The target was an antitoxin SocA-like Panacea domain-containing protein from Gammaproteobacteria, possibly a single domain of it: MFSEEKATHMASYLLIRRGGRMSYMKLLKLLYLAEREALVKWGESMSGDKFVSMPHGPVMSSTYDLIQGGNDIWGRFITSEANYEVSLKGGILEDDLDELSLSETKILDRVFEGFGTMRRWEIVNYTHEHCKEWQDPDGSSFPIKTLDILLAKGVSNDTATALLQQGAEQTQLKLMKQILV

The starting binder was a 124-residue nanobody: QVQLVESGGGSVQAGGSLRLSCAASGSISSFLALAWFRQAPGKGREGVAVIFRGAYYADAVKGRFTISQDNAKNTLYLQMNSLKPEDTAMYYCAAEKKGGTDPKGDSGGDLDYWGQGTQVTVSS

This is the structural model for those sequences.
Amino acid sequence: MFSEEKATHMASYLLIRRGGRMSYMKLLKLLYLAEREALVKWGESMSGDKFVSMPHGPVMSSTYDLIQGGNDIWGRFITSEANYEVSLKGGILEDDLDELSLSETKILDRVFEGFGTMRRWEIVNYTHEHCKEWQDPDGSSFPIKTLDILLAKGVSNDTATALLQQGAEQTQLKLMKQILV
Amino acid sequence: QVQLVESGGGSVQAGGSLRLSCAASGSISSFLALAWFRQAPGKGREGVAVIFRGAYYADAVKGRFTISQDNAKNTLYLQMNSLKPEDTAMYYCAAEKKGGTDPKGDSGGDLDYWGQGTQVTVSS
């Protein structure tokens, strides 16, 4: 299930690391690469978003819509700017991002360390060449299966299937724990 | 290292056309992306069109503007048709080379090279 607040906190974290502002295309690629790592680690994404191939590379589908239209949750943290950029609202600190666990921020840090200084078109080019799950959609969008992401990362089919089932079971157990007193 | 020089700006009545040119001092075919930006008085700089494997356009100009390049002449073009008063702006050519790093803190500055701009004025 997609969590708007989790996605917003992930994006805000990367914006803090970048100095408060970046191209939304670059933000989407950093988030996608971070979700790619989460799938390998836990068998599920951090935000619960769906993934799609777009002409400029893979994106998180619901997060892309938030950047385009916003909502009350996104808008408390992030402002749309001219020139296809987004910025973090003033006064927001890392400690305000309480939807993120230490393990999640470690993934975001690793992705930012590896890719955070690439320019917007350089990171798009990287995803075209290295994210084998991406398929050029000829001007539209095309869904990306999480199994294909794991296979592209070099995980065997049997291991990827088991990992995705484990991730789904962990999510179900987490929801049951939230209901119990 | 690489210089970009815009030309072809000027004044035109609404509904008219202009063709902007951007001459590069080096090989244009080696860039990852080639783009046109614009900035109206009192507003932020905004992207208009970009070539990255294909051509992409801001919603405000789709169907009216065409970006293209001529690698033999090292020139980027913007054909602007059906011009409106809201298209009035300083127009900039910009390019990104492979391997560039992101400039810190500049909202419009993550492309490597920028021209000086050419003014386009559209009267009603």

The site included a helical stretch of the target from Arg120 to Glu129, the loop preceding it, and residues around Arg18, Lys26, His56 and Glu85. Numbering is sequential along each chain and follows no antibody scheme. All structures and effects on binding were computed, not measured.

Each round mutated the best binder so far, called the working design. The starting nanobody could not be placed reliably on the target.

## Round 1

Under isoleucine in place of Ala58 (CDR2) and leucine in place of Gly105 (CDR3), predicted binding was worse. Both mutations added hydrophobic bulk, but neither parent nor variant had a dependable pose, so contacts could not explain the difference. The starting design was retained.

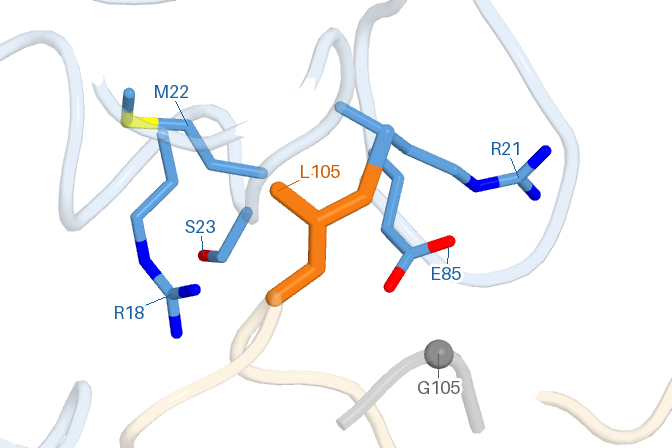
Leucine in place of Gly105 near target Arg18, Arg21 and Glu85, with the old binder laid onto the new pose (old side chain gray, new orange, target residues blue). These views use one predicted model apiece and draw its polar contacts as dashes; the text goes by what most predictions agree on, which may be fewer bonds.

## Round 2

With threonine in place of Val50 (CDR2) and arginine in place of Lys98 (CDR3), modelled binding was enhanced. A credible pose emerged, in which Thr50 lay against target Trp121 and Arg98 grazed target Glu122. Threonine keeps valine's branched shape while adding a hydroxyl, which may suit a partly exposed indole ring, although the two mutations were not separated. Both entered the working design.

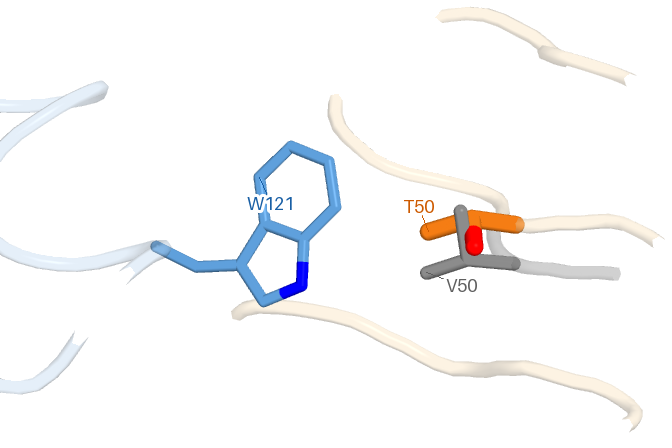
Threonine in place of Val50, beside target Trp121.

## Round 3

Given glutamate in place of Ala33 (CDR1) and isoleucine in place of Thr101 (CDR3), the nanobody became a far weaker predicted binder. Ala33 had rested against target Trp121, and Thr101 had made a backbone hydrogen bond with target Arg119; the variant could no longer be placed reliably. A larger, charged side chain plausibly fitted poorly against the indole, though isoleucine may have contributed. Both were discarded.

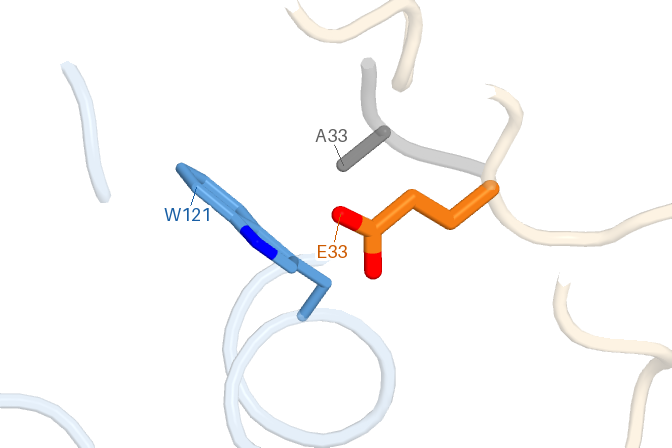
Glutamate in place of Ala33, with target Trp121.

## Round 4

Relative to the working design, tyrosine in place of Leu32 (CDR1), alanine in place of Asp102 and aspartate in place of Ser107 (both CDR3) seemed to disfavor the modelled complex. The pose again became uncertain. Leu32 had contacted target Trp121, Glu122 and Asn125, while Ser107 had only brushed target Arg18. Asp102 had formed a salt bridge with that arginine, which alanine cannot do. Lost charge or crowding by tyrosine could have been responsible, and nothing was kept.

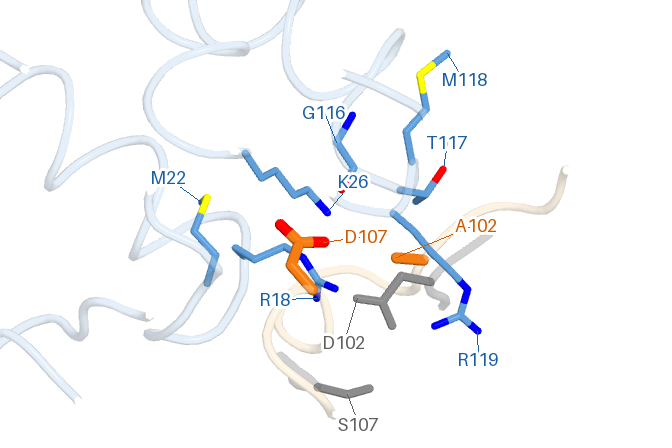
Aspartate in place of Ser107 and alanine in place of Asp102, laid onto the earlier pose near target Arg18, Lys26 and Arg119.

## Round 5

Against the working design, tyrosine in place of Phe52 and aspartate in place of Tyr56, both in CDR2, gave stronger predicted binding. Tyr52 preserved the ring's contacts with target Trp121, Val124, Asn125 and His128, and added hydrogen bonds to the last two. Asp56 gave up contact with target Pro55 but hydrogen-bonded to target His56. Elsewhere, binder Asp102 gained a salt bridge with target Arg119. The added polar pairings probably helped, and both mutations were adopted.

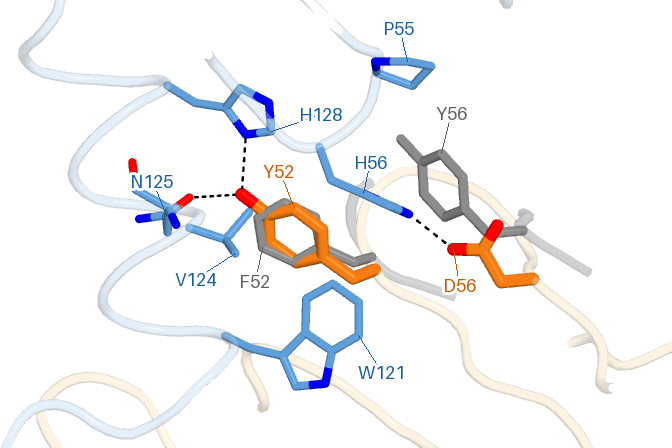
Tyrosine in place of Phe52 and aspartate in place of Tyr56, with target His56, Trp121, Asn125 and His128.

## Round 6

The verdict on isoleucine in place of Leu32 and phenylalanine in place of Tyr52 was reduced predicted binding. Ile32 touched the same target residues as leucine. Phe52 kept the ring contacts but, lacking a hydroxyl, lost the hydrogen bonds to target Asn125 and His128. The bridge from binder Asp102 to target Arg119 also disappeared. These losses may have mattered in this setting, and the working design stood.

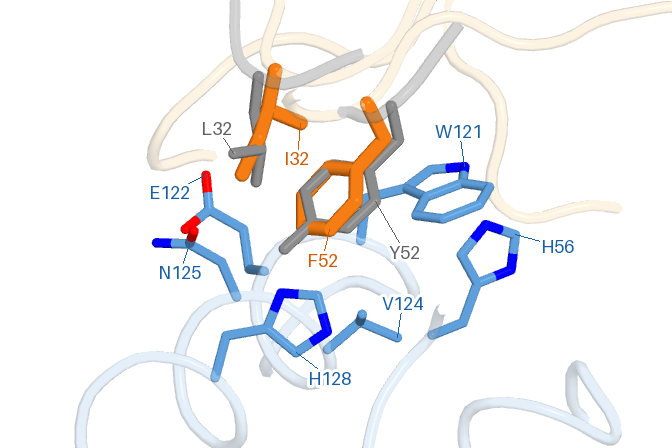
Phenylalanine in place of Tyr52 and isoleucine in place of Leu32, with target Trp121, Asn125 and His128.

## Round 7

Under lysine in place of Arg53 (CDR2) and alanine in place of Ser107, computed binding was worse. Lys53 hydrogen-bonded to target His128, against which arginine had simply rested, and position 107 remained marginal, near target Glu85. Binder Asp102 again lost its bridge to target Arg119, but the local contacts offered no clear explanation. Neither mutation was kept.

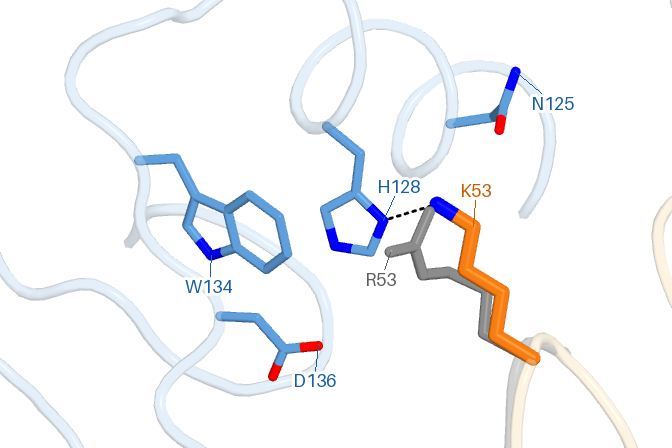
Lysine in place of Arg53, with target Asn125 and His128.

## Round 8

With isoleucine in place of Leu32, phenylalanine in place of Tyr52 and alanine in place of Ser107, binding was predicted to be reduced. As in round 6, nonpolar contacts survived while the hydroxyl's hydrogen bonds and the bridge from binder Asp102 to target Arg119 vanished. Binder Asp56 also lost its hydrogen bond to target His56. Ala107, skimming target Arg18 and Arg21, apparently offered too little in return, and the variant was dropped.

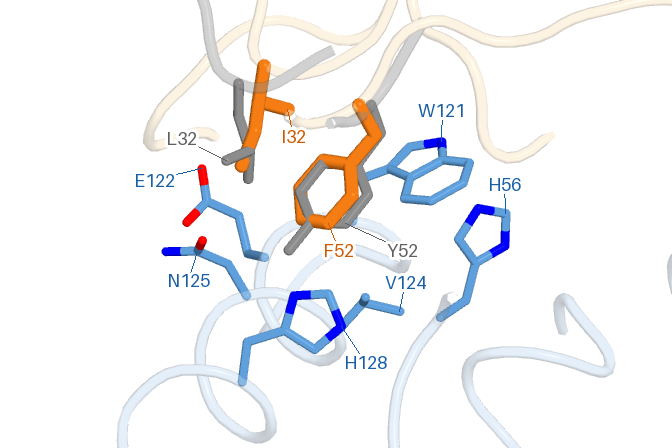
Phenylalanine in place of Tyr52 and isoleucine in place of Leu32, with target His56, Trp121 and Asn125.

## Round 9

Given glutamine in place of Glu96 and tyrosine in place of Asp110, both in CDR3, the nanobody ended up a weaker predicted binder. The mutations relieved like-charge encounters with target Glu122 and Glu85, respectively. However, Gln96 lost a hydrogen bond to the Glu122 backbone, and Tyr110 lost one to target Arg119 while still engaging target Arg120. Removing two negative charges beside these arginines probably cost more than it saved. Both acids stayed.

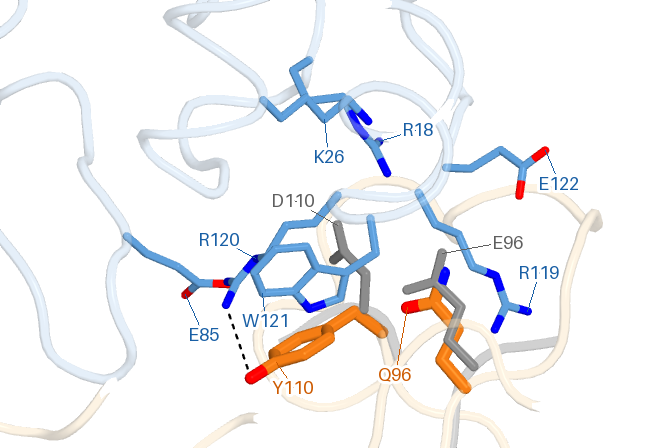
Glutamine in place of Glu96 and tyrosine in place of Asp110, with target Glu85, Arg119, Arg120 and Glu122.

## Round 10

Relative to the working design, phenylalanine in place of Tyr52 and lysine in place of Arg53 seemed to leave predicted complex formation about the same. Lys53 hydrogen-bonded to target Asn125 and His128, perhaps standing in for the missing hydroxyl. Binder Asp102 lost its bridge to target Arg119 here too, so that loss alone was unlikely to explain the earlier setbacks. The working design was unchanged.

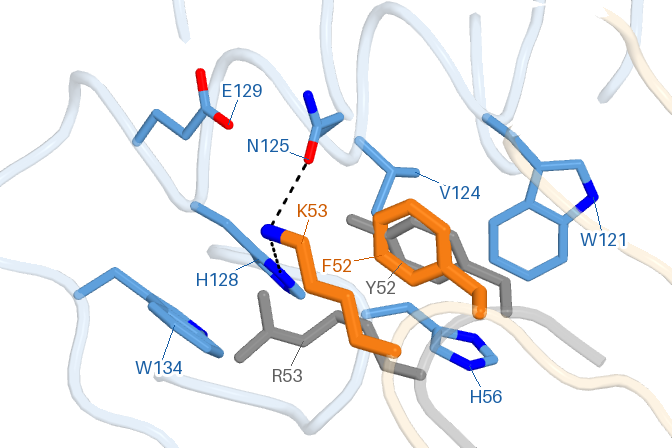
Phenylalanine in place of Tyr52 and lysine in place of Arg53, with target Trp121, Asn125 and His128.

## Round 11

Against the working design, serine in place of both Pro103 and Leu111 in CDR3 gave stronger modelled binding. Pro103 had only grazed the target, whereas Ser103 made a backbone hydrogen bond with target Arg18. Leu111 had brushed target Arg119 and Trp121, and Ser111 made no lasting contact. Binder Glu96 no longer sat close to the like charge of target Glu122. Releasing proline's constraint and removing a little-used hydrophobic group may have let the loop settle, and both serines were carried forward.

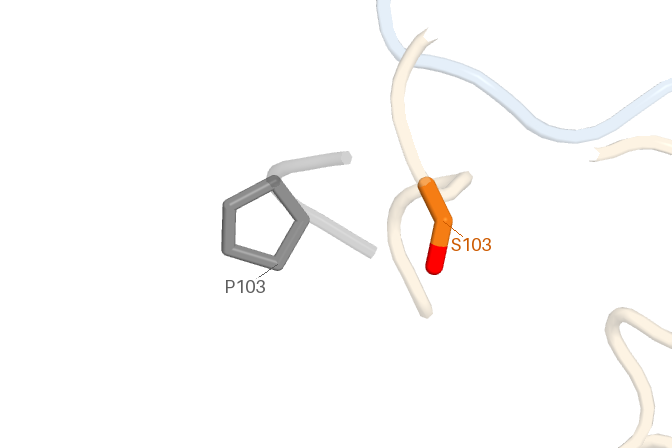
Serine in place of Pro103, with the old binder laid onto the new pose and no target residue near enough to draw.

## Round 12

The verdict on valine in place of Asp102 and tyrosine in place of Asp110 was reduced computed binding. Val102 kept the backbone pairing with target Thr117 but forfeited salt bridges to target Arg18 and Lys26. Tyr110 moved from target Arg119 to hydrogen-bond with target Glu85. Nonpolar contact seemed a poor substitute for a carboxylate in this basic patch, although the mutations were not tested singly. Both were rejected.

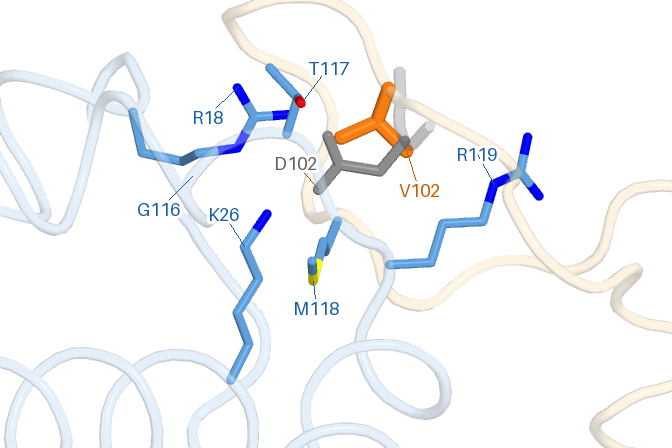
Valine in place of Asp102, with target Arg18, Lys26, Thr117 and Arg119.

## Round 13

Under isoleucine in place of Leu32, phenylalanine in place of Tyr52 and arginine in place of Ser107, predicted binding was better. Ile32 kept target Trp121 and Glu122 but left Asn125. Phe52 again lost the hydroxyl's bonds, while binder Arg53 gained one to Asn125. Arg107 exchanged serine's hydrogen bond to target Glu85 for glancing contact with Glu85 and Asn83, and framework Phe37 and Gly47 engaged target Tyr84.

The first two mutations had fared worse in rounds 6 and 8. The difference could have come from arginine's charge near Glu85, the serines added in round 11, or both. All three mutations joined the working design.

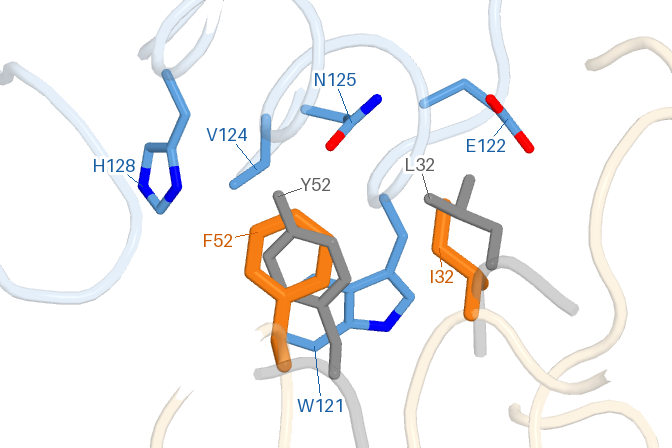
Phenylalanine in place of Tyr52 and isoleucine in place of Leu32, with target Trp121, Glu122, Val124 and His128.

## Round 14

With lysine in place of Arg53 and alanine in place of Arg107, modelled binding was reduced. Lys53 retained the hydrogen bond to target Asn125 but lost arginine's contact with His128 and salt bridge with Glu129. Ala107 gained a backbone pairing with target Ser23. In this pose, arginine's longer, broader side chain probably spanned the helix better, though position 107 may have shared the cost. Both arginines stayed.

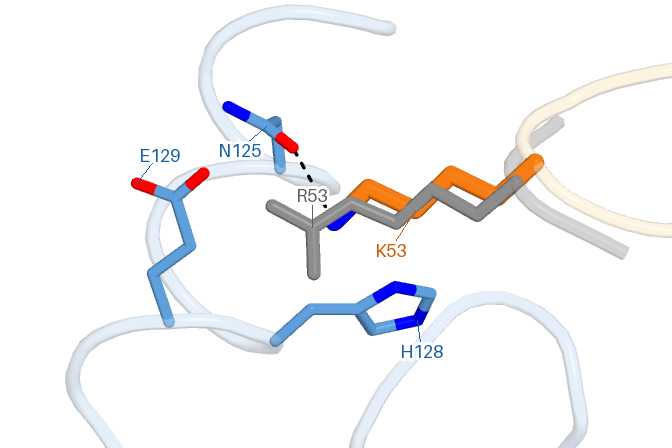
Lysine in place of Arg53, with target Asn125, His128 and Glu129.

## Round 15

Given alanine in place of Arg107 and leucine in place of Ser111, the nanobody became a far weaker predicted binder. Before and after, these positions made only fleeting contacts, including target Glu85 and Arg120 respectively, which did not explain so large a decline. Binder Arg53, Asp56 and Lys62 all lost contacts, hinting at a wider shift in the pose. The variant was discarded.

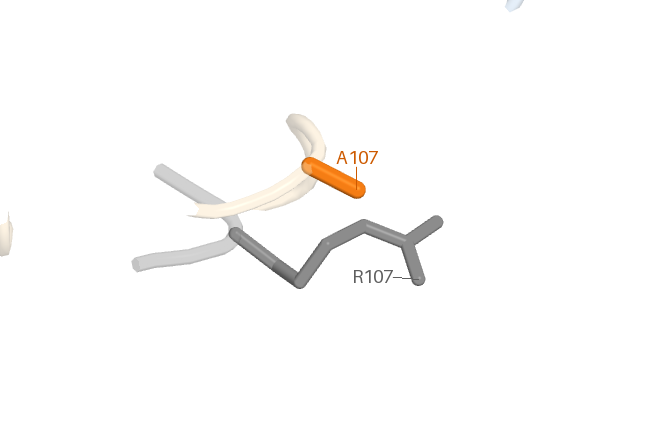
Alanine in place of Arg107, with the old binder laid onto the new pose and no target residue near enough to draw.

## Round 16

Relative to the working design, valine in place of Ile32 and glutamine in place of Asp110 seemed to strongly disfavor the predicted complex. The shorter Val32 reached target Trp121 but no longer Glu122. Asp110 had lain against target Asn83, whereas Gln110 only skimmed Asn83, Arg119 and Arg120. Looser packing and lost negative charge were both plausible causes, and neither mutation was kept.

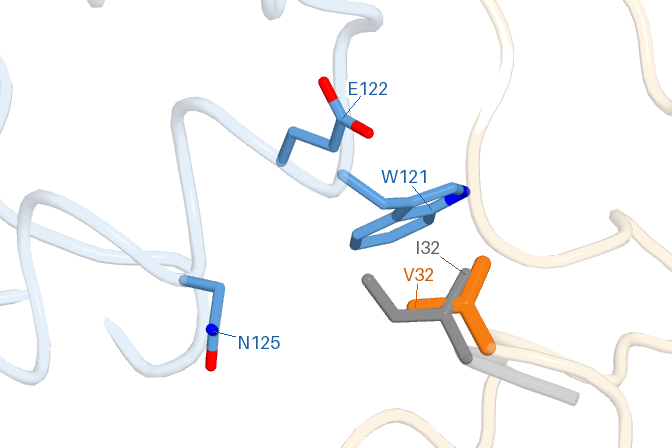
Valine in place of Ile32, with target Trp121, Glu122 and Asn125.

## Round 17

Against the working design, alanine in place of Arg107 and isoleucine in place of Gly108 (CDR3) gave weaker computed binding. Ala107 merely brushed target Arg18. Ile108 lay against target Arg18, Arg21 and Glu85, but lost glycine's backbone hydrogen bond to Glu85. A branched hydrophobic residue may have suited neither the loop's shape nor its charged neighbors, although every variant with Ala107 had fared worse. The working design stood.

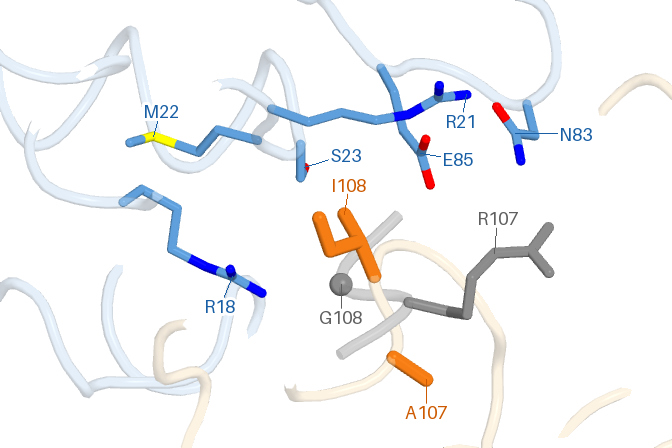
Isoleucine in place of Gly108 and alanine in place of Arg107, with target Arg18, Arg21 and Glu85.

## Round 18

The verdict on methionine in place of Asp56, proline in place of Glu96 and lysine in place of Arg98 was greatly reduced predicted binding. Met56 left target Pro55 and reached Met25 and Trp121, while position 98 still only grazed target Glu122. Pro96 lost glutamate's salt bridges to target Arg119 and Arg120 and its hydrogen bond to Trp121. That loss was the likeliest cause, though it was not isolated. None of the three was kept.

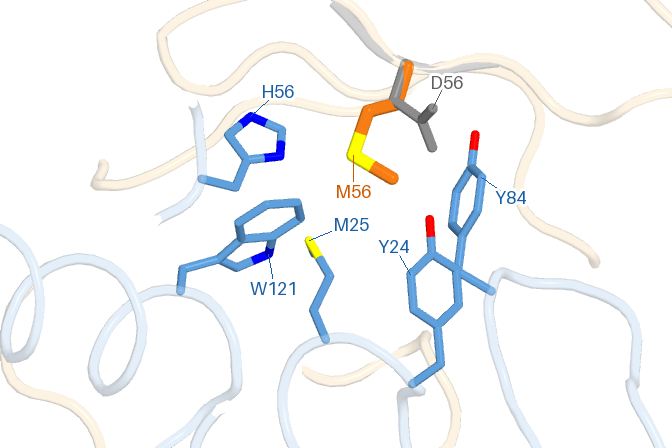
Methionine in place of Asp56, with the old binder laid onto the new pose near target Met25, His56 and Trp121.

## The resulting design

The best design came from round 13. It was predicted to bind far better than the start, with a confidently modelled interface, and carried the mutations Ile32, Thr50, Phe52, Asp56, Arg98, Ser103, Arg107 and Ser111.

Its sequence was: QVQLVESGGGSVQAGGSLRLSCAASGSISSFIALAWFRQAPGKGREGVATIFRGADYADAVKGRFTISQDNAKNTLYLQMNSLKPEDTAMYYCAAEKRGGTDSKGDRGGDSDYWGQGTQVTVSS

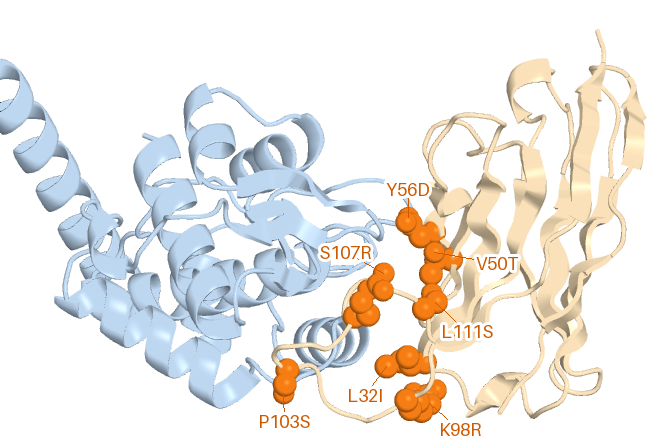
The whole final complex, with the target pale blue, the binder pale orange and side chains that differ from the start as orange spheres.

## What the predictions favored

The predictions favored a close, uncharged surround for target Trp121: isoleucine or leucine at binder position 32, alanine at 33, threonine at 50 and an aromatic ring at 52. Tyrosine or phenylalanine could supply that ring, depending on context. Further along the helix, binder Arg53 suited target Asn125, His128 and Glu129, while binder Asp56 sat against target His56.

They also favored an acidic CDR3 against the target's basic residues, with Glu96 facing Arg119 and Arg120, Asp102 facing Arg18 and Lys26, and Asp112 facing Arg119. Binder Ser103, Gly108 and Gly109 supplied backbone hydrogen bonds, and Arg107 and Ser111 accompanied the best result despite little direct contact.

Variants that removed the acids at 96, 102 or 110, put charge at 33, placed valine or tyrosine at 32, or introduced alanine at 107 or bulk at 108 were all predicted to bind worse. Because every round combined mutations, these were tendencies to avoid and not isolated effects of single residues.